# Mutating an antibody Fv against a RelE/ParE family toxin

The target is a type II toxin-antitoxin system RelE/ParE family toxin from Lachnospiraceae.

Target sequence: MLNVDFYHKSNGECSVREYLDSLTPKLRTKMLRSIMLLEEFGTGLRMPYSGAIGDGIFELRSIVGNDITRVLYFFVEGNTAILTNGFTKKTQKTPAGKIKKANLYRTDYYMKNNSKE

Starting Fv, numbered sequentially along each chain: VH: EVKLQESGAELVKPGASVKLSCKASGYTFTSYYIDWVKQRPGQGLEWIGNIDTEDGEINYNEKFKNKATLTVDTSSSTAYMQLSSLTSDDSAVYYCARRPTPESEDFTPAMDFWGQGTSVTVSS VL: DIVMTQSQKFMSTSVGDRVSITCKASQNGSIRVSWYQQKPGKSPKPLIYWVYFRATGVPDRFTGSRSGTDFTLTISNVQSEDLADYFCEQLRGLRGTFGAGTKLELK

Structure prediction before any mutation:
Amino acid sequence: MLNVDFYHKSNGECSVREYLDSLTPKLRTKMLRSIMLLEEFGTGLRMPYSGAIGDGIFELRSIVGNDITRVLYFFVEGNTAILTNGFTKKTQKTPAGKIKKANLYRTDYYMKNNSKE
Amino acid sequence: EVKLQESGAELVKPGASVKLSCKASGYTFTSYYIDWVKQRPGQGLEWIGNIDTEDGEINYNEKFKNKATLTVDTSSSTAYMQLSSLTSDDSAVYYCARRPTPESEDFTPAMDFWGQGTSVTVSS
Amino acid sequence: DIVMTQSQKFMSTSVGDRVSITCKASQNGSIRVSWYQQKPGKSPKPLIYWVYFRATGVPDRFTGSRSGTDFTLTISNVQSEDLADYFCEQLRGLRGTFGAGTKLELK
Repeated sequence: MLNVDFYHKSNGECSVREYLDSLTPKLRTKMLRSIMLLEEFGTGLRMPYSGAIGDGIFELRSIVGNDITRVLYFFVEGNTAILTNGFTKKTQKTPAGKIKKANLYRTDYYMKNNSKE
Repeated sequence: EVKLQESGAELVKPGASVKLSCKASGYTFTSYYIDWVKQRPGQGLEWIGNIDTEDGEINYNEKFKNKATLTVDTSSSTAYMQLSSLTSDDSAVYYCARRPTPESEDFTPAMDFWGQGTSVTVSS
Repeated sequence: DIVMTQSQKFMSTSVGDRVSITCKASQNGSIRVSWYQQKPGKSPKPLIYWVYFRATGVPDRFTGSRSGTDFTLTISNVQSEDLADYFCEQLRGLRGTFGAGTKLELK
């Protein structure tokens, strides 16, 4: 069973929590269920729930009607995944700006936890 | 309005059995598990187990698997817990509560509605 | 089996203070951690679901957080009505496990 945690900025802000709070209850619940599946299946979680988007960044997905909610994440040592940021898009392709944000958060995570590369 | 109505207080002798009831109303009974929780006076909460109200599948806390027996009657929307071989350690308030199934569109991991509790007193 | 440890049985506070109640899972925890409030003579009620999210009607002074296997319920600007017992619960699979509880009292 994979440990799943949210990335937090040094000031305590959490982009994923804020994103989930911004969703309707139905969208939030569906994404939280996808996070639960990530805990249960770990690296075995596959399409349509998860996919690699390159450079060690993965995308967790949830679909309700026309809305596709997405949360980006990466793996660290200790059987753990760190969720970085979320967004809602109708297109299949992950926006480059969201990938860039996830990579910035990953770099910050490793700098704060320098023994976990 | 969602409501879980538990049976009345029980005063019983050591070695006897008691059967507690939990009648549900205001929602689709078979869409939720019924969980049972023990609380001794001044103590914390102990999870006893739950029962799938649709197919009767039960999950017990190992501590209670030889003490409690969970059943449901879907026609009356009522869950039951029988406690056997009662001792003074069984004196407590017993709660029933509903817990959404993982497939529910409103799923949360918590027991969202609780009964009022049934007091069981075991005395000689 | 998971053990949920609330190491503080009692916590004393004053109205207006900030208090944090902790709960530690014995092994890798799940996001399926909830916090319950129980006032004297009443049934428990949920406060926080999914580690982070308030149940309907719960004031925003209640917040949940996590660091690894350590879970925290924080109450900012404590009010007299917040004096109660607080329990964490982890739902792993279909099985629930409670912490022993923390009683919040006025100084």

All structures, and all judgments of whether binding rises or falls, are computed rather than measured.

## VL R32Y

The starting Fv is the first reference, the design a mutant must beat. Its VL Arg32, in CDR-L1, rests against target Met36.

In the R32Y mutant, the predicted hold on the target is weaker. No reliable pose emerges, but tyrosine may suit the nearby acidic target residues Glu39 and Glu40 less well than a flexible cation does.

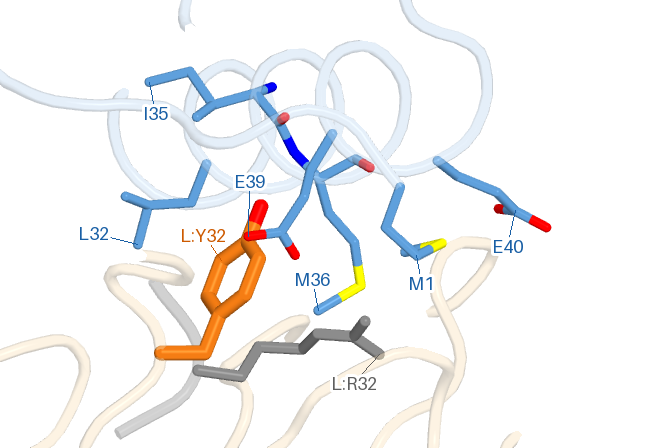
VL R32Y, with the old side chain gray, the new one orange and target residues, including Met36 and Glu39, blue. Only one of the repeated predictions is pictured each time, with dashes for its possible hydrogen bonds; the text follows the consensus of the predictions, so the two can differ.

## VH E105K with VL S30K/F53Y

VH Glu105, in CDR-H3, forms a salt bridge with target Lys26, and VL Ser30 hydrogen-bonds to target Glu39. VL Phe53, in CDR-L2, lies against target Arg17, Leu20, Asp21, Arg28 and Leu32.

Placed in the reference, these mutations seem unfavorable to predicted binding. The pose is uncertain. Repulsion between the new lysine and target Lys26 is plausible, although any of the three could be responsible.

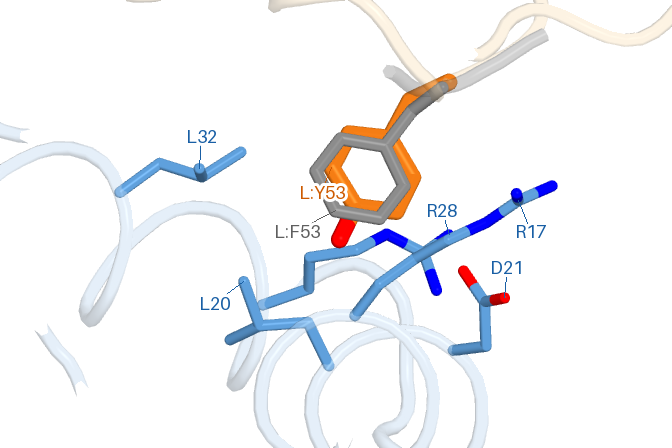
VL F53Y beside target Arg17, Leu20, Asp21, Arg28 and Leu32.

## VL I31P/R92S

VL Ile31 contacts target Ile35 and Glu39, and its backbone hydrogen-bonds to the latter. VL Arg92, in CDR-L3, touches target Met1.

Modelled with the target, this mutant is seemingly a weaker binder, and it cannot be placed confidently. Proline has no amide hydrogen and may forfeit the backbone bond, while serine may be too short to reach target Met1.

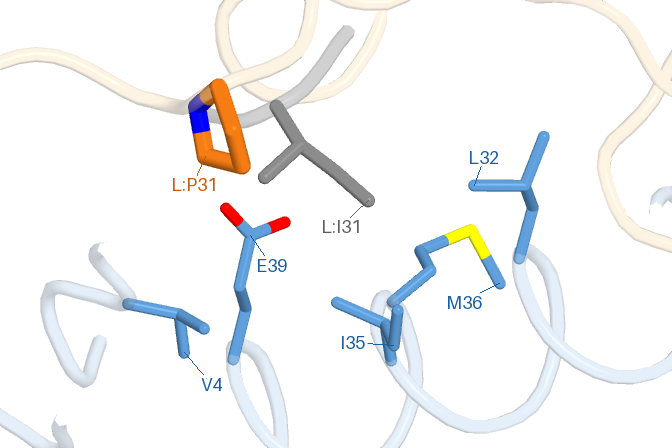
VL I31P near target Ile35 and Glu39.

## VL F53L

Leucine replaces the VL Phe53 ring, which spans target Arg17, Leu20, Asp21, Arg28 and Leu32.

The predicted hold is stronger, and this mutant becomes the reference. VL Leu53 touches only target Arg17 and Leu20. VL Arg32 gains a salt bridge to target Glu39, VH Pro102 reaches target Met36, and the VH Glu105 backbone bonds to target Thr29. VL Ile31 stops packing against target Ile35 and Glu39, and VL Gly68 loses its bond to target Asp5. The smaller side chain may let the Fv settle more favorably.

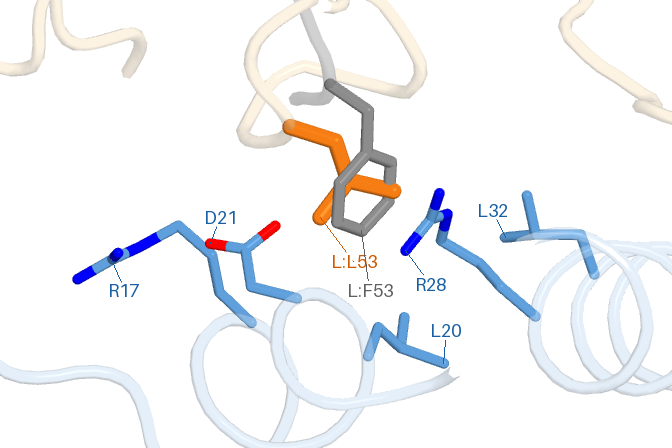
VL F53L among target Arg17, Leu20, Asp21, Arg28 and Leu32.

## VH F107Y with VL Y52K

VH Phe107 lies against target Thr29, Leu32 and Met36, with a backbone bond to Thr29. VL Tyr52 hydrogen-bonds to target Asp5 and contacts target Phe6, His8 and Arg17.

This pair appears highly unfavorable to predicted binding and yields no dependable pose. The added hydroxyl may suit the largely nonpolar patch poorly, or lysine may fail to replace the tyrosine ring.

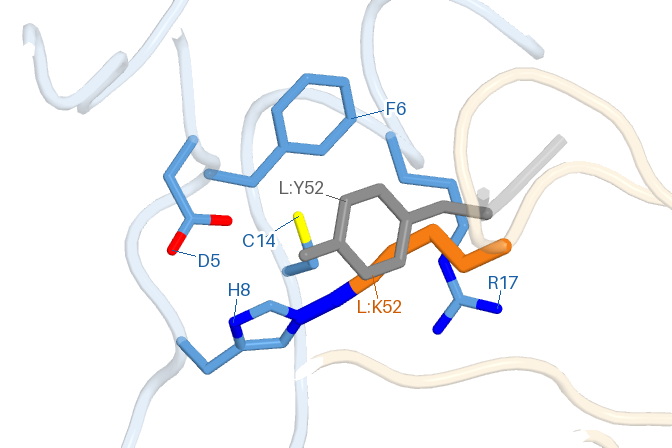
VL Y52K near target Asp5, Phe6, His8 and Arg17.

## VH F107G with VL I31L/L53F

VH Phe107 covers target Thr29, Leu32 and Met36. VL Ile31 now touches target Asp5 and Phe6 while bonding to Glu39, and VL Leu53 meets target Arg17 and Leu20.

The modelled mutant is seemingly a weaker binder, with an unresolved pose. Glycine removes a large packing surface and L53F reverses an earlier predicted gain, so the result says little about I31L.

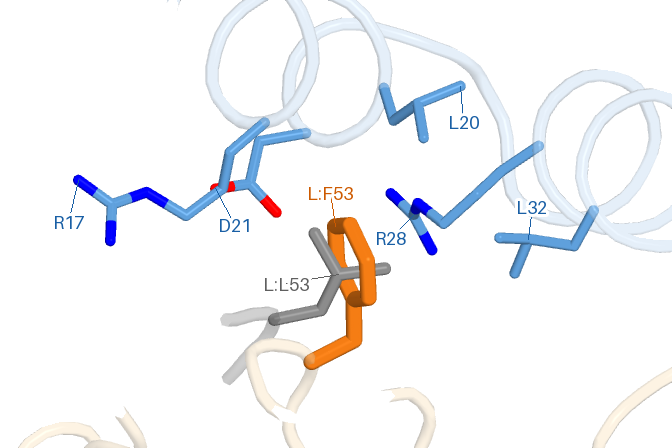
VL L53F beside target Arg17, Leu20 and Leu32.

## VH I58T/E105D

VH Ile58, in CDR-H2, makes no lasting target contact. VH Glu105 bonds through its backbone to target Thr29.

The computed hold is stronger, and both mutations enter the reference. VH Asp105 keeps that bond and adds a backbone-to-backbone bond with target Lys26, while VH Thr58 makes no steady contact. VL Arg54 gains a salt bridge to target Asp21, but VL Ile31 leaves target Phe6 and VL Arg66 loses its bond to target Val4. The shorter acid may let CDR-H3 approach more closely, though its effect is not isolated.

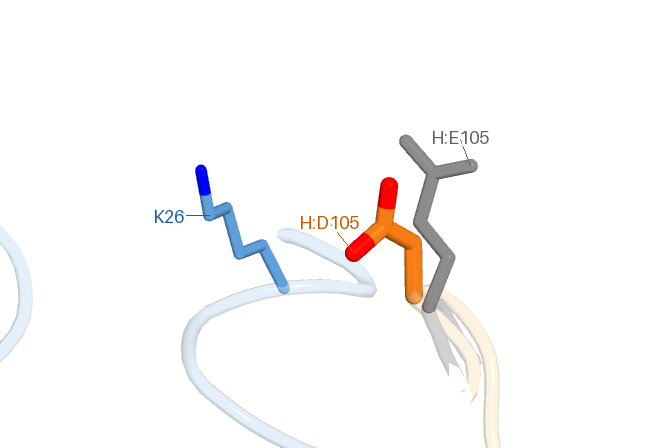
VH E105D next to target Lys26.

## VH S104T/D106N

VH Ser104 grazes target Thr29 and Arg33. VH Asp106 rests on target Pro25 and forms a salt bridge with target Arg28.

In the reference, this pair seems highly unfavorable to predicted binding. VH Thr104 remains peripheral, and VH Asn106 only brushes target Thr29. VL Tyr49 loses its hydrogen bond to target Arg28, although VL Leu53 gains contact with target Leu32. Together the mutations may displace the loop, leaving target Arg28 without either partner.

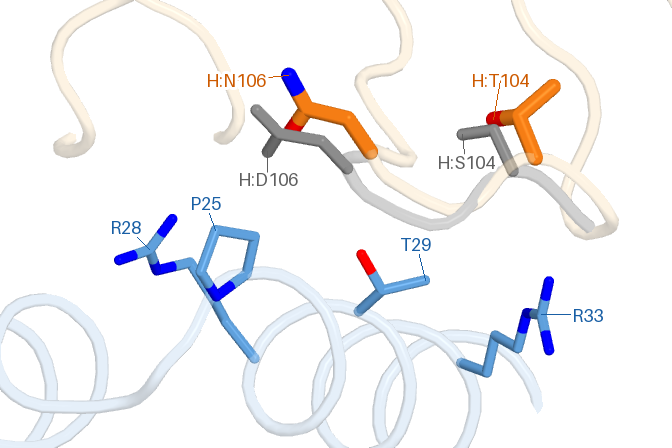
VH S104T/D106N near target Pro25, Arg28, Thr29 and Arg33.

## VH P109G with VL L94N

Neither VH Pro109, in CDR-H3, nor VL Leu94, in CDR-L3, touches the target consistently.

The modelled mutant is seemingly a stronger binder and becomes the reference. The new residues make no steady contacts either. VH Pro102 now packs against target Arg33, and VL Ile31 engages target Phe6 and, through its backbone, Glu39. The bridge from VL Arg54 to target Asp21 disappears. Direct contacts do not explain the gain, which may reflect altered loop conformations.

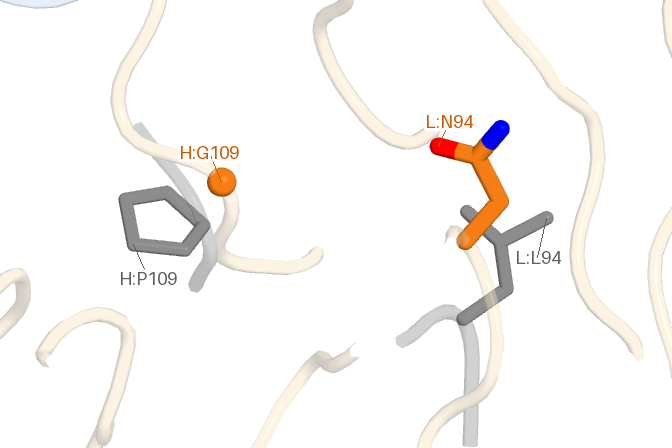
VH P109G and VL L94N, with no target residue close enough to draw.

## VH D55N/D106N with VL I31L

VH Asp55, in CDR-H2, has no stable target partner. VH Asp106 meets target Pro25 and Arg28, and VL Ile31 meets target Phe6 and Glu39.

The predicted hold is stronger, and all three mutations are carried forward. VH Asn55 still has no partner, and VH Asn106 stays on target Pro25 without the salt bridge. VL Leu31 shifts to target Val4 while keeping its backbone bond to Glu39. VH Phe107 loses contact with target Leu32. No single mutation can be credited, but the bridge is evidently dispensable here. The earlier S104T/D106N loss may therefore reflect S104T or the surrounding sequence.

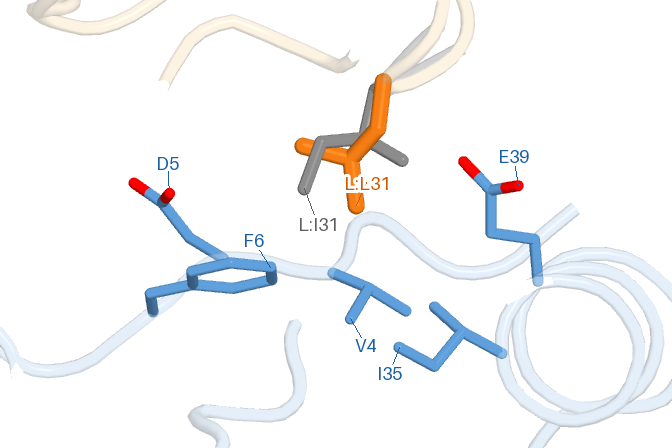
VL I31L near target Val4, Phe6 and Glu39.

## VL N28G/Y52R

VL Asn28 only skims target Asn3. VL Tyr52 bonds to target Asp5 and lies against target Phe6, His8 and Arg17.

These mutations appear highly unfavorable to computed binding. VL Gly28 remains marginal. VL Arg52 forms a salt bridge with target Asp5 and touches target Phe6, Cys14 and Arg17, but no longer His8. A charge pair may be poor compensation for the ring, particularly beside another arginine, though N28G could also contribute.

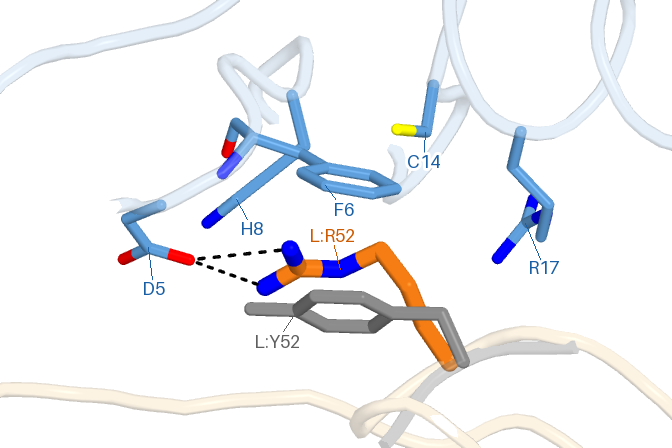
VL Y52R among target Asp5, Phe6, His8, Cys14 and Arg17.

## VL R32G

VL Arg32 packs against target Met36 and pairs with target Glu39.

The modelled R32G mutant is seemingly a much weaker binder. Glycine keeps neither interaction, and a new contact between VL Leu53 and target Leu32 does not compensate. Arginine probably suits this site because its long stem packs while its tip supplies charge.

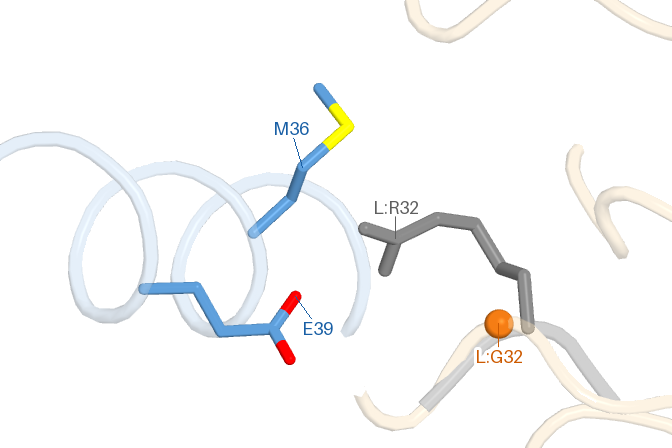
VL R32G facing target Met36 and Glu39.

## VL W50L

VL Trp50, in CDR-L2, covers the helical target residues Leu32, Ile35 and Met36.

In the W50L mutant, the predicted hold is weaker. Leucine retains target Leu32 and Met36 but misses Ile35, suggesting that this patch needs the breadth of the indole as well as hydrophobicity.

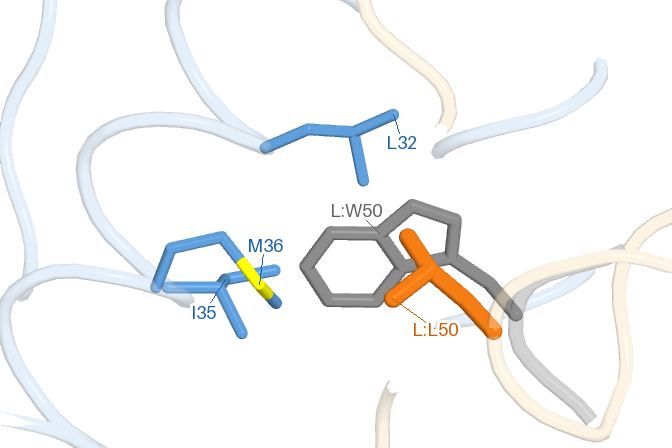
VL W50L against target Leu32, Ile35 and Met36.

## VL Y49H/Y52N

The framework residue VL Tyr49 hydrogen-bonds to target Arg28. VL Tyr52 engages target Asp5, Phe6, His8 and Arg17.

This pair seems highly unfavorable to predicted binding. VL His49 makes no steady contact, VL Asn52 keeps only target Phe6 and Arg17, and VL Arg32 loses its salt bridge. VH Phe107 gains target Leu32 and Arg33, and VL Ser30 bonds to target Glu39, without offsetting the losses. Both replacements are probably too short to reproduce the tyrosines' hydrogen bonds.

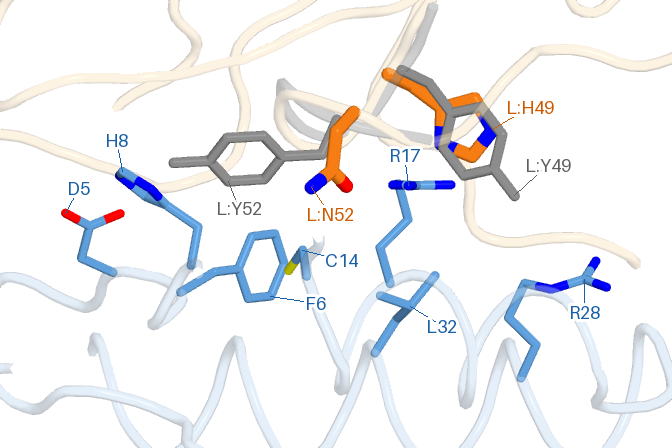
VL Y49H/Y52N near target Asp5, Phe6, His8, Arg17 and Arg28.

## The final design and what the target favors

The best design carries VH D55N/I58T/E105D/D106N/P109G and VL I31L/F53L/L94N. Its interface is modelled confidently, and its predicted binding is far better than that of the starting Fv.

Final sequence: VH: EVKLQESGAELVKPGASVKLSCKASGYTFTSYYIDWVKQRPGQGLEWIGNIDTENGETNYNEKFKNKATLTVDTSSSTAYMQLSSLTSDDSAVYYCARRPTPESDNFTGAMDFWGQGTSVTVSS VL: DIVMTQSQKFMSTSVGDRVSITCKASQNGSLRVSWYQQKPGKSPKPLIYWVYLRATGVPDRFTGSRSGTDFTLTISNVQSEDLADYFCEQLRGNRGTFGAGTKLELK

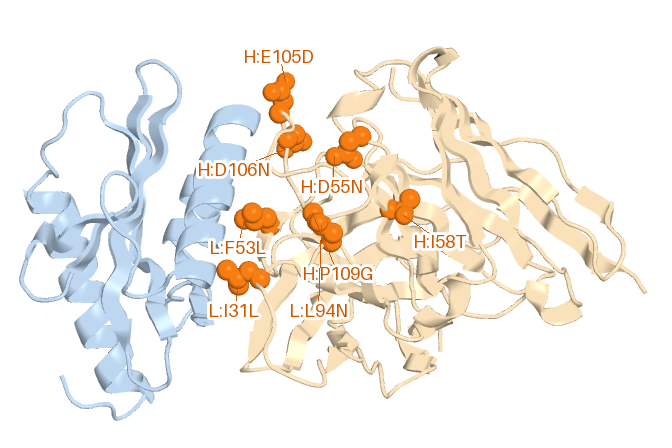
The final complex, with the target pale blue, the Fv pale orange and side chains that differ from the start as orange spheres.

Single mutations give the clearest guidance. The predictions favor arginine at VL 32 for target Met36 and Glu39, and a broad aromatic at VL 50 for target Leu32, Ile35 and Met36. At VL 53, beside target Arg17 and Leu20, they prefer leucine to phenylalanine.

Combined mutations suggest keeping VL Tyr52 at target Asp5, Phe6 and His8, VL Tyr49 at target Arg28, and VH Phe107 at target Thr29 and Met36. They also support aspartate at VH 105, whose backbone bonds to target Lys26 and Thr29, and an aliphatic residue at VL 31 that preserves the backbone bond to target Glu39.

The predictions disfavor shrinking VL Arg32 or Trp50 and, less certainly, replacing either tyrosine or introducing proline at VL 31 or lysine at VH 105. An added salt bridge is not enough reason to give up a well-fitted ring.